Interviewer: The target is a polymerase beta nucleotidyltransferase domain-containing protein from bacteria.

Its sequence: MRIELIDKIKKVLSENEHIIFAYLFGSFMKSEIYNDIDIAVYCNEPLENPFEVTSDLKMALSEATGLYPDFFDITLINYSLKSDRADSLLILYEIFNGFLLLDRNPHLRTSLIEKISLQLREIEGILKEVFA

The starting nanobody, numbered sequentially along the chain: QVKLEESGGGSVQTGGSLRLTCAASGRTLSDYAVGWFRQAPGKEREFVSGIDWDGSSTGYADSVKGRFTISRDNAKNTVDLQMNSLKPEDTAIYYCAAVDIARGLSFPGSNAYWGQGTQVTVSS

Structure prediction before any mutation:
């Protein structure tokens, strides 16, 4: 685990008051060799300019770590939760099984995890009924 | 595998207007958030404007707020950037990018599809 890099990421995330919780996930979690760093963030609402929030975060991470901004892939969990697509549920599952970087509201976070778990079980149940 | 092509670039005097269009093929943009970015020589690419898949959320960089308007037309499979009150500092190559909404709104990144770019030049 690259502890110094993770500590820098945590510091940047903690300095952003809009972030409620965040996870590290993706290839950085799985391999010593990685092409990017996947970070998922859940932000307080309303999000007046979600595109600017993610762009500003990439710039702050770049400044703190010395890596180029494009090395960071930021997933905004708020938007993944609004999608009704099955692949959104799969990416959320991967995120919530990642490394917790910041948590300012454990109750909200665990409630969202429970919601996603139930939705995944509903999909599983539909597949069993169709093939039964 | 959405393929993007920008158009509408050109030269204009300070105070002028241009309309950029990002046209998609291969896939419908209805599953994608779309953003406009720009890169001036010797500078890093910067966010300009973004719009979600149904147009319900839009965003603008502070430097363009009130001057630029992003819109989408799913029937034409396009996203437009109306640029008014142009300034010399708006001179750049403008790129559109699309990200599948399941992957969030992070632009650019390894999961984004990019156009080739269109030049905008604003003379004083």
């Amino acid at each position: 685990m690259r502890i110094e890099l993770i500590d820098k990421i945590k510091k940047v995330l903690s300095e952003n008051e809009h972030i409620i919780f965040a996870y590290l996930f993706g290839s950085f979690m799985k391999s010593e060799i990685y092409n990017d760093i996947d970070i998922a963030v859940y932000c307080n609402e309303p999000l007046e300019n979600p595109f600017e929030v993610t762009s500003d975060l990439k710039m702050a991470l770049s400044e703190a770590t010395g890596l180029y901004p494009d090395f960071f892939d930021i997933t905004l969990i708020n938007y993944s939760l609004k999608s009704d697509r099955a692949d959104s549920l799969l990416i959320l599952y991967e995120i919530f099984n990642g490394f917790l970087l910041l948590d300012r509201n454990p109750h909200l976070r665990t409630s969202l995890i429970e919601k996603i778990s139930l939705q995944l079980r509903e999909i599983e149940g539909i597949l069993k009924e169709v093939f039964a | 595998q959405v393929k993007l092509e920008e158009s509408g670039g050109g030269s204009v005097q300070t105070g002028g207007s241009l309309r950029l269009t990002c046209a998609a093929s291969g896939r419908t943009l209805s599953d994608y958030a779309v953003g406009w970015f720009r890169q001036a020589p010797g500078k890093e690419r910067e966010f300009v404007s973004g719009i979600d898949w149904d147009g319900s959320s839009t965003g603008y960089a502070d430097s363009v707020k009130g001057r630029f308007t992003i819109s989408r037309d799913n029937a034409k499979n396009t996203v437009d950037l109306q640029m008014n009150s142009l300034k010399p500092e708006d001179t750049a190559i403008y790129y559109c990018a699309a990200v599948d909404i399941a992957r969030g709104l992070s632009f650019p990144g390894s999961n984004a599809y990019w156009g080739q770019g269109t030049q905008v030049t604003v003379s004083s």

Designer: All structures and binding effects here come from computation, not measurement.

Interviewer: The first step is S106K in the binder's CDR3. The serine hydrogen bonds to the backbone of target I74 through both its side chain and its backbone. What happens?

Designer: The variant is predicted to bind far worse. It has no reliable placement, possibly because a long lysine cannot reproduce serine's close fit against the target backbone.

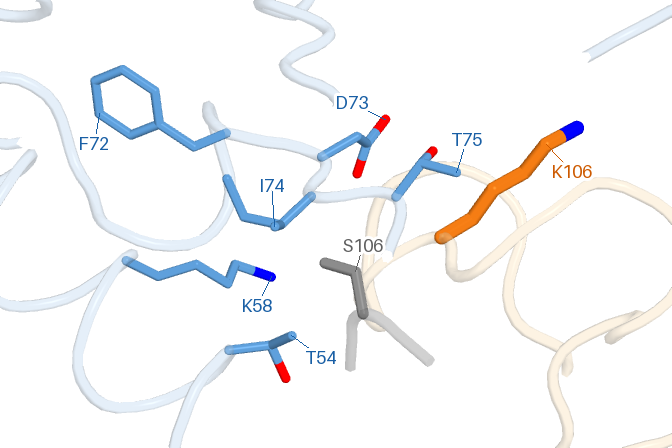
S106K near target K58, D73 and I74, with the old side chain gray, the new one orange and target residues blue. These views use one predicted model apiece and draw its polar contacts as dashes; a bond that most other predictions lack is treated as absent in the text.

Interviewer: What about T58A in CDR2, with S106P and S110T in CDR3? T58 grazes target E48, S106 bonds to target I74, and S110 hydrogen bonds to target D36 and D73.

Designer: Predicted binding is worse, and the pose is uncertain. Disturbed serine hydrogen bonds could be responsible, but no single mutation can be blamed.

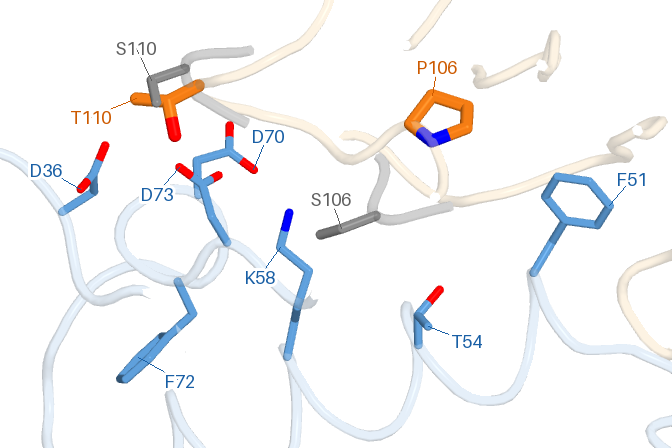
S106P and S110T with target D36, K58 and D73.

Interviewer: And S57Y, where the CDR2 serine only brushes target F51 and Y79?

Designer: It is predicted to bind about as well, so the template, our best design so far, stays. The tyrosine rests against target Y79, apparently adding little.

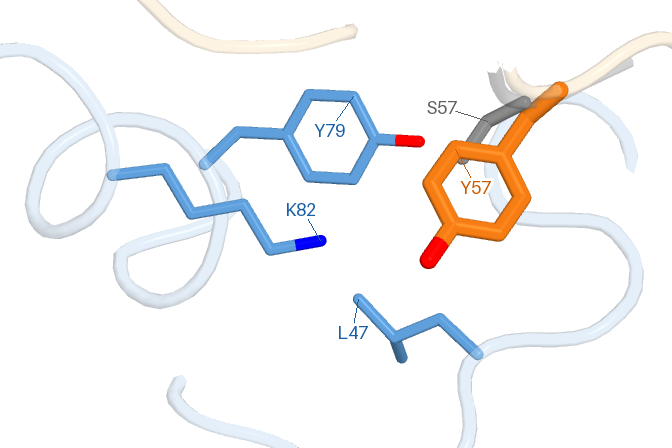
S57Y with target L47, Y79 and K82.

Interviewer: Take one mutation per CDR: D31Y, G59Q and A102N. D31 skims target R85, G59 skims target N49, and A102 sits against that same arginine.

Designer: Together they are predicted to bind worse. Without a dependable model of the complex, the cause stays open.

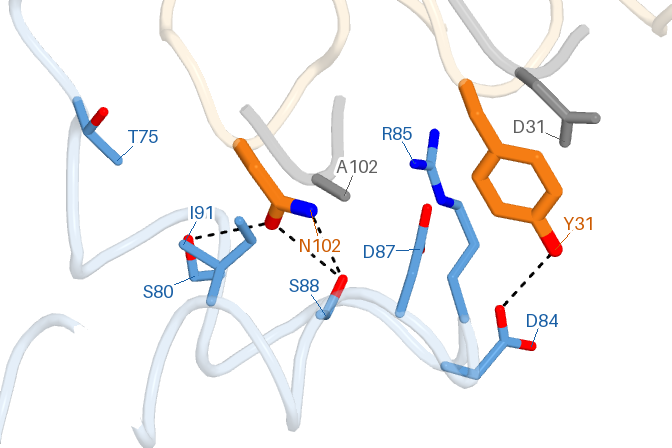
A102N and D31Y with target R85, D87 and S88.

Interviewer: How about S57V, G104Y and S110N? S57 lightly touches target F51 and Y79, CDR3's G104 grazes target T75, L76 and S80, and S110 bonds to the target's D36 and D73.

Designer: Worse binding is predicted, with no settled pose. Tyrosine may crowd the space around the glycine, though the mutations cannot be separated.

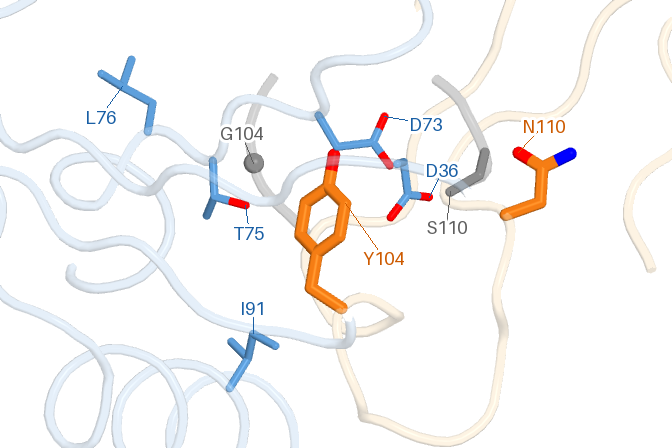
G104Y and S110N with target D36, D73, T75 and L76.

Interviewer: Next come D52I, G104L and F107R. CDR2's D52 brushes target F51 and Y79, G104 lies by target L76, and CDR3's F107 leans on target F51.

Designer: This set is predicted to bind worse and cannot be placed reliably. Trading an aromatic ring for a charge beside target F51 is one plausible cost.

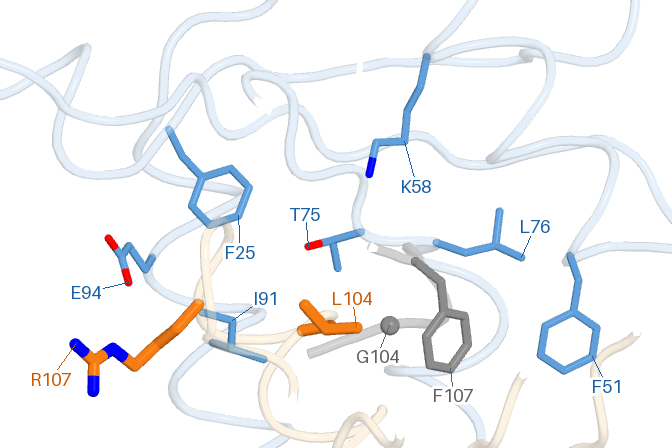
G104L and F107R with target F51, T75 and L76.

Interviewer: What does P108G do? This CDR3 proline's backbone hydrogen bonds to target K58.

Designer: Predicted binding hardly changes, and the template keeps proline. Glycine only skims target K58, D70 and D73, while binder A102 gains a backbone hydrogen bond to target S80, perhaps compensating.

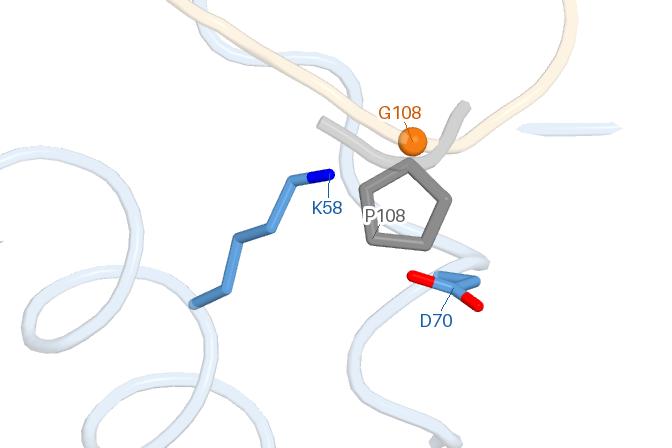
P108G with target K58 and D70.

Interviewer: And D52N alone, given the aspartate's light contact with target F51 and Y79?

Designer: It is predicted to bind much worse, with no trustworthy pose. Asparagine keeps the size but drops the charge, so the carboxylate may matter, although those faint contacts don't explain why.

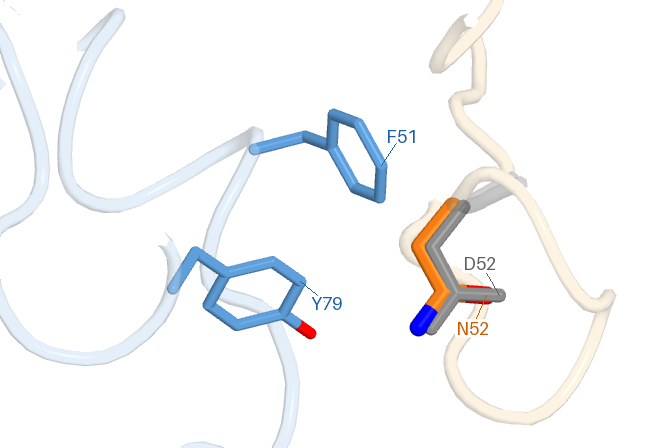
D52N with target F51 and Y79.

Interviewer: G59Y replaces the CDR2 glycine that just reaches target N49. How does it fare?

Designer: It is predicted to bind better and becomes the template. The tyrosine lies across target E48, N49, P50 and F51, probably covering surface that glycine leaves bare. Binder W53 also meets target K82, and binder D62 no longer sits near the like-charged target E52.

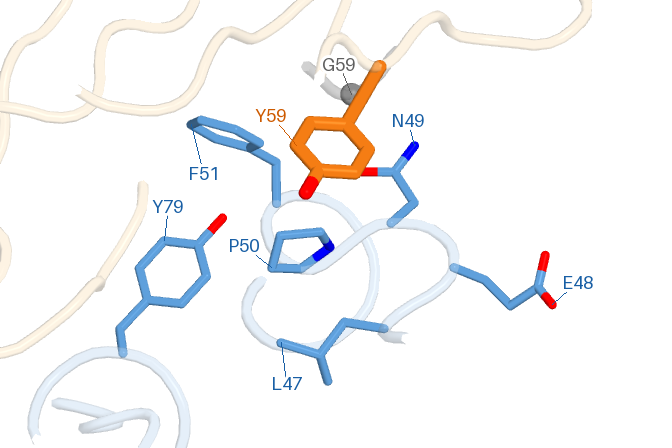
G59Y with target E48, N49, P50 and F51.

Interviewer: What about P108S, at the proline whose backbone bonds to target K58?

Designer: Better binding is predicted, so serine joins Y59 in the template. It hydrogen bonds to target D73, and its hydroxyl, absent from proline and glycine, is a likely reason. Other contacts shift too, including a lost salt bridge between binder D31 and target R85.

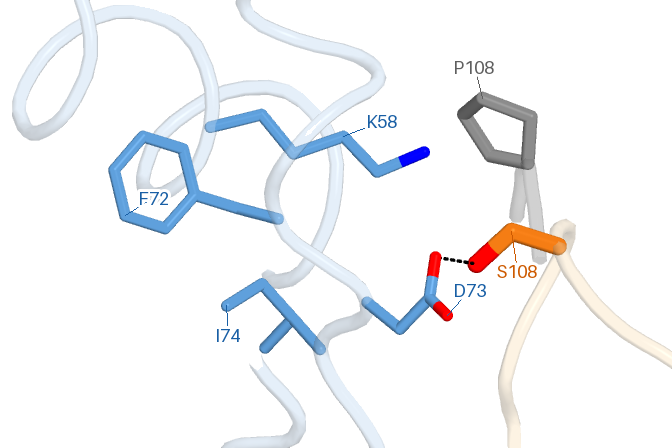
P108S with target K58, F72 and D73.

Interviewer: Y59F removes the hydroxyl from the ring covering target E48 through F51. What follows?

Designer: The variant is predicted to bind worse, so tyrosine stays. Phenylalanine covers the same residues. The hydroxyl may suit this partly polar patch, but the contacts show no specific role for it.

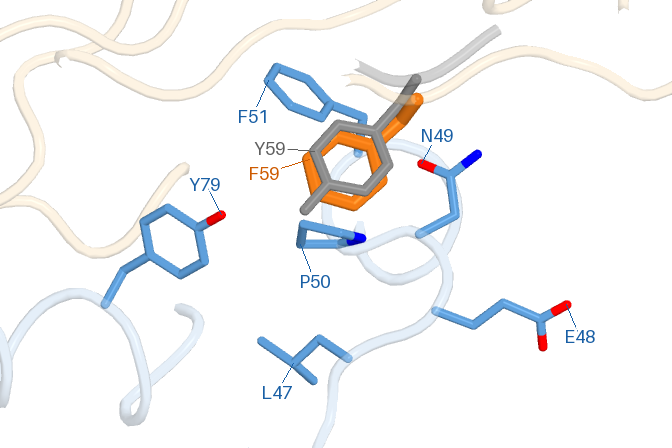
Y59F with target E48, N49, P50 and F51.

Interviewer: Now R103G in CDR3. The arginine forms a salt bridge with target D87 and presses against target I91.

Designer: Predicted binding is essentially unchanged, and the template stands. Glycine merely grazes target T75 and S80. New hydrogen bonds, from binder D52 to target Y79 and from binder Y60's backbone to target N49, may offset the loss.

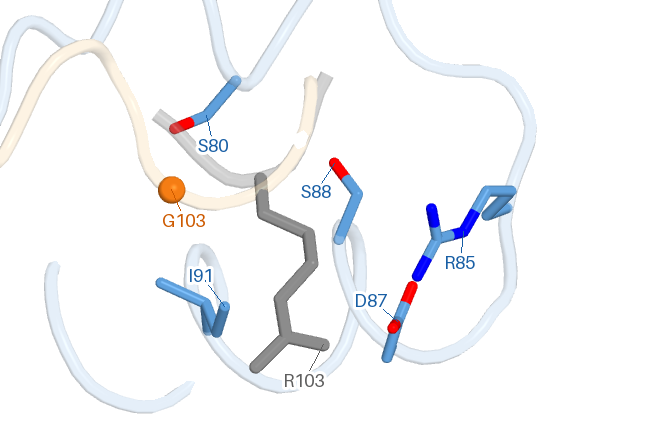
R103G with target S80, D87 and I91.

Interviewer: And Y59H, putting a smaller ring against target E48 through F51?

Designer: That one is predicted to bind worse. Histidine hydrogen bonds to the backbone of target E48 and still meets P50 and F51, but packs less broadly. Tyrosine seems to offer the preferred mix of size and polarity.

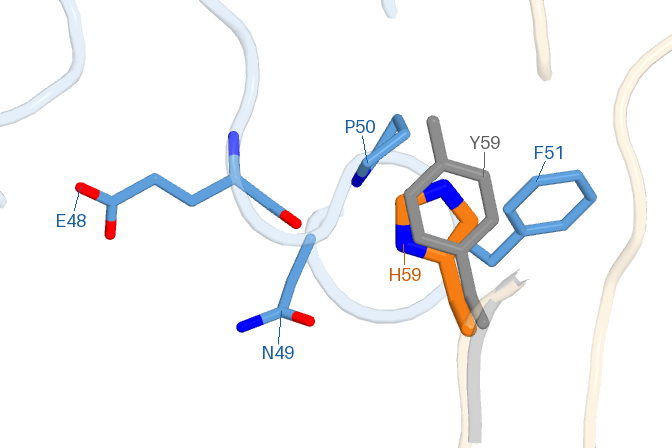
Y59H with target E48, N49, P50 and F51.

Interviewer: Suppose CDR3 takes R103Y, S108G and N111G. R103 contacts target D87 and I91, S108 bonds to target D73, and N111 has no consistent partner.

Designer: The combination is predicted to bind much like the template and isn't kept. Y103 retains contact with target I91, G108 loses the hydrogen bond, and G111 remains unengaged. Gains elsewhere, including a salt bridge from binder D31 to target R85, may balance the losses.

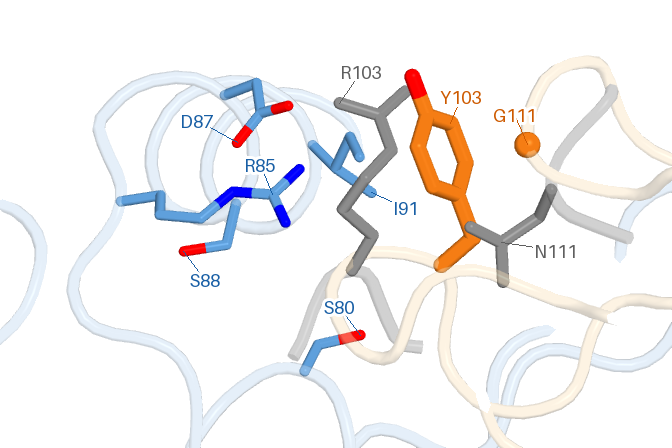
R103Y and N111G with target R85, D87 and I91.

Interviewer: What of W53Y, A102P and R103G? CDR2's W53 now lacks a stable contact, A102 touches target R85 and bonds through its backbone to target S88, and R103 pairs with target D87.

Designer: This design is predicted to bind far better, and all three enter the template. Y53 packs against target Y79, P102 meets target D87, and G103 brushes target T75. Binder framework residue R45 gains a salt bridge to target D70. Proline may stiffen the loop while glycine lets it turn. R103G alone changes little, so the gain presumably needs one or both of the others.

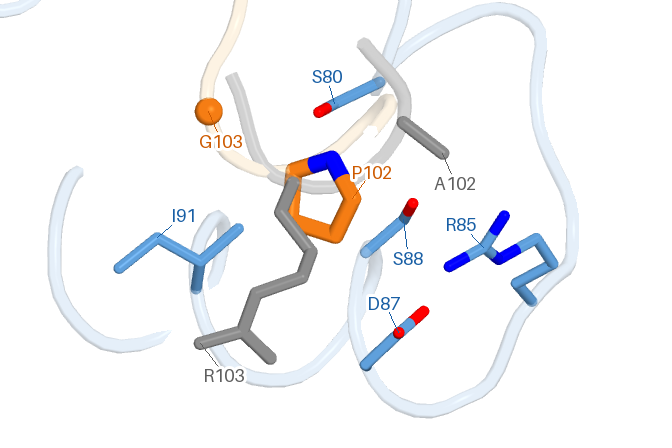
A102P and R103G with target R85, D87 and S88.

Interviewer: How does Y53N do, replacing the ring that rests on target Y79?

Designer: Far worse binding is predicted, so Y53 stays. Asparagine finds no lasting contact, and binder G104 loses its backbone pairing with target L76. That suggests the tyrosine's packing helps hold the wider interface in place.

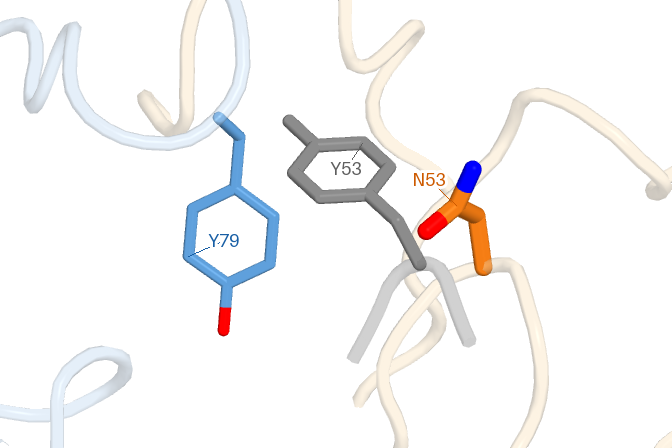
Y53N with target Y79.

Interviewer: And I101P in CDR3? The isoleucine lies against target Y79, and its backbone hydrogen bonds to target S80.

Designer: It is predicted to bind much worse. Proline keeps that bond but packs against target S83 instead of Y79. The lost hydrophobic contact, or the constraint of consecutive prolines, could explain it.

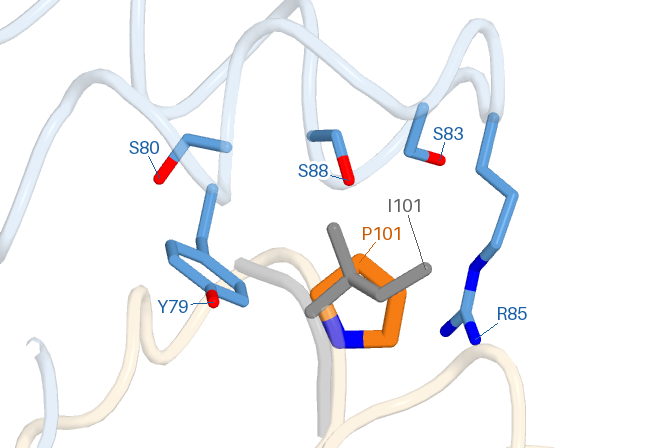
I101P with target Y79, S80 and S83.

Interviewer: Which design comes out best overall?

Designer: The one carrying W53Y, G59Y, A102P, R103G and P108S, which is predicted to bind far better than the start and has a confidently modelled interface.

Its sequence: QVKLEESGGGSVQTGGSLRLTCAASGRTLSDYAVGWFRQAPGKEREFVSGIDYDGSSTYYADSVKGRFTISRDNAKNTVDLQMNSLKPEDTAIYYCAAVDIPGGLSFSGSNAYWGQGTQVTVSS

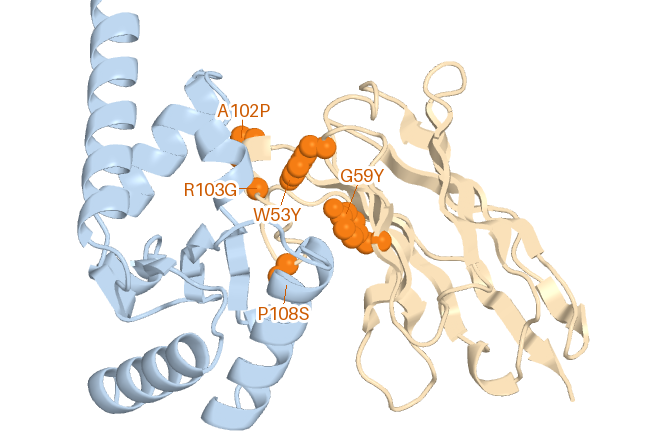
The final complex, with the target pale blue, the binder pale orange and side chains that differ from the start as orange spheres.

Interviewer: So what does this target want from a binder?

Designer: The predictions favor aromatic and hydrophobic cover around target F51 and Y79. Binder F47, Y59, L105 and F107 gather on the first, and Y53, I101 and L105 on the second. At binder position 59, tyrosine is preferred over glycine, phenylalanine and histidine.

They also favor small hydroxyl side chains at the target's charged patch of K58, D70 and D73, where binder S106 and S108 form hydrogen bonds and R45 adds a salt bridge. Proline at 102 and glycine at 103 suit the binder in company with Y53, and the arginine at 103 appears dispensable.

The changes to avoid, by these predictions, are asparagine at binder position 52 or 53, proline at 101 and lysine at 106. Bulky replacements for binder G104 also look risky, though that evidence comes only from combined mutations.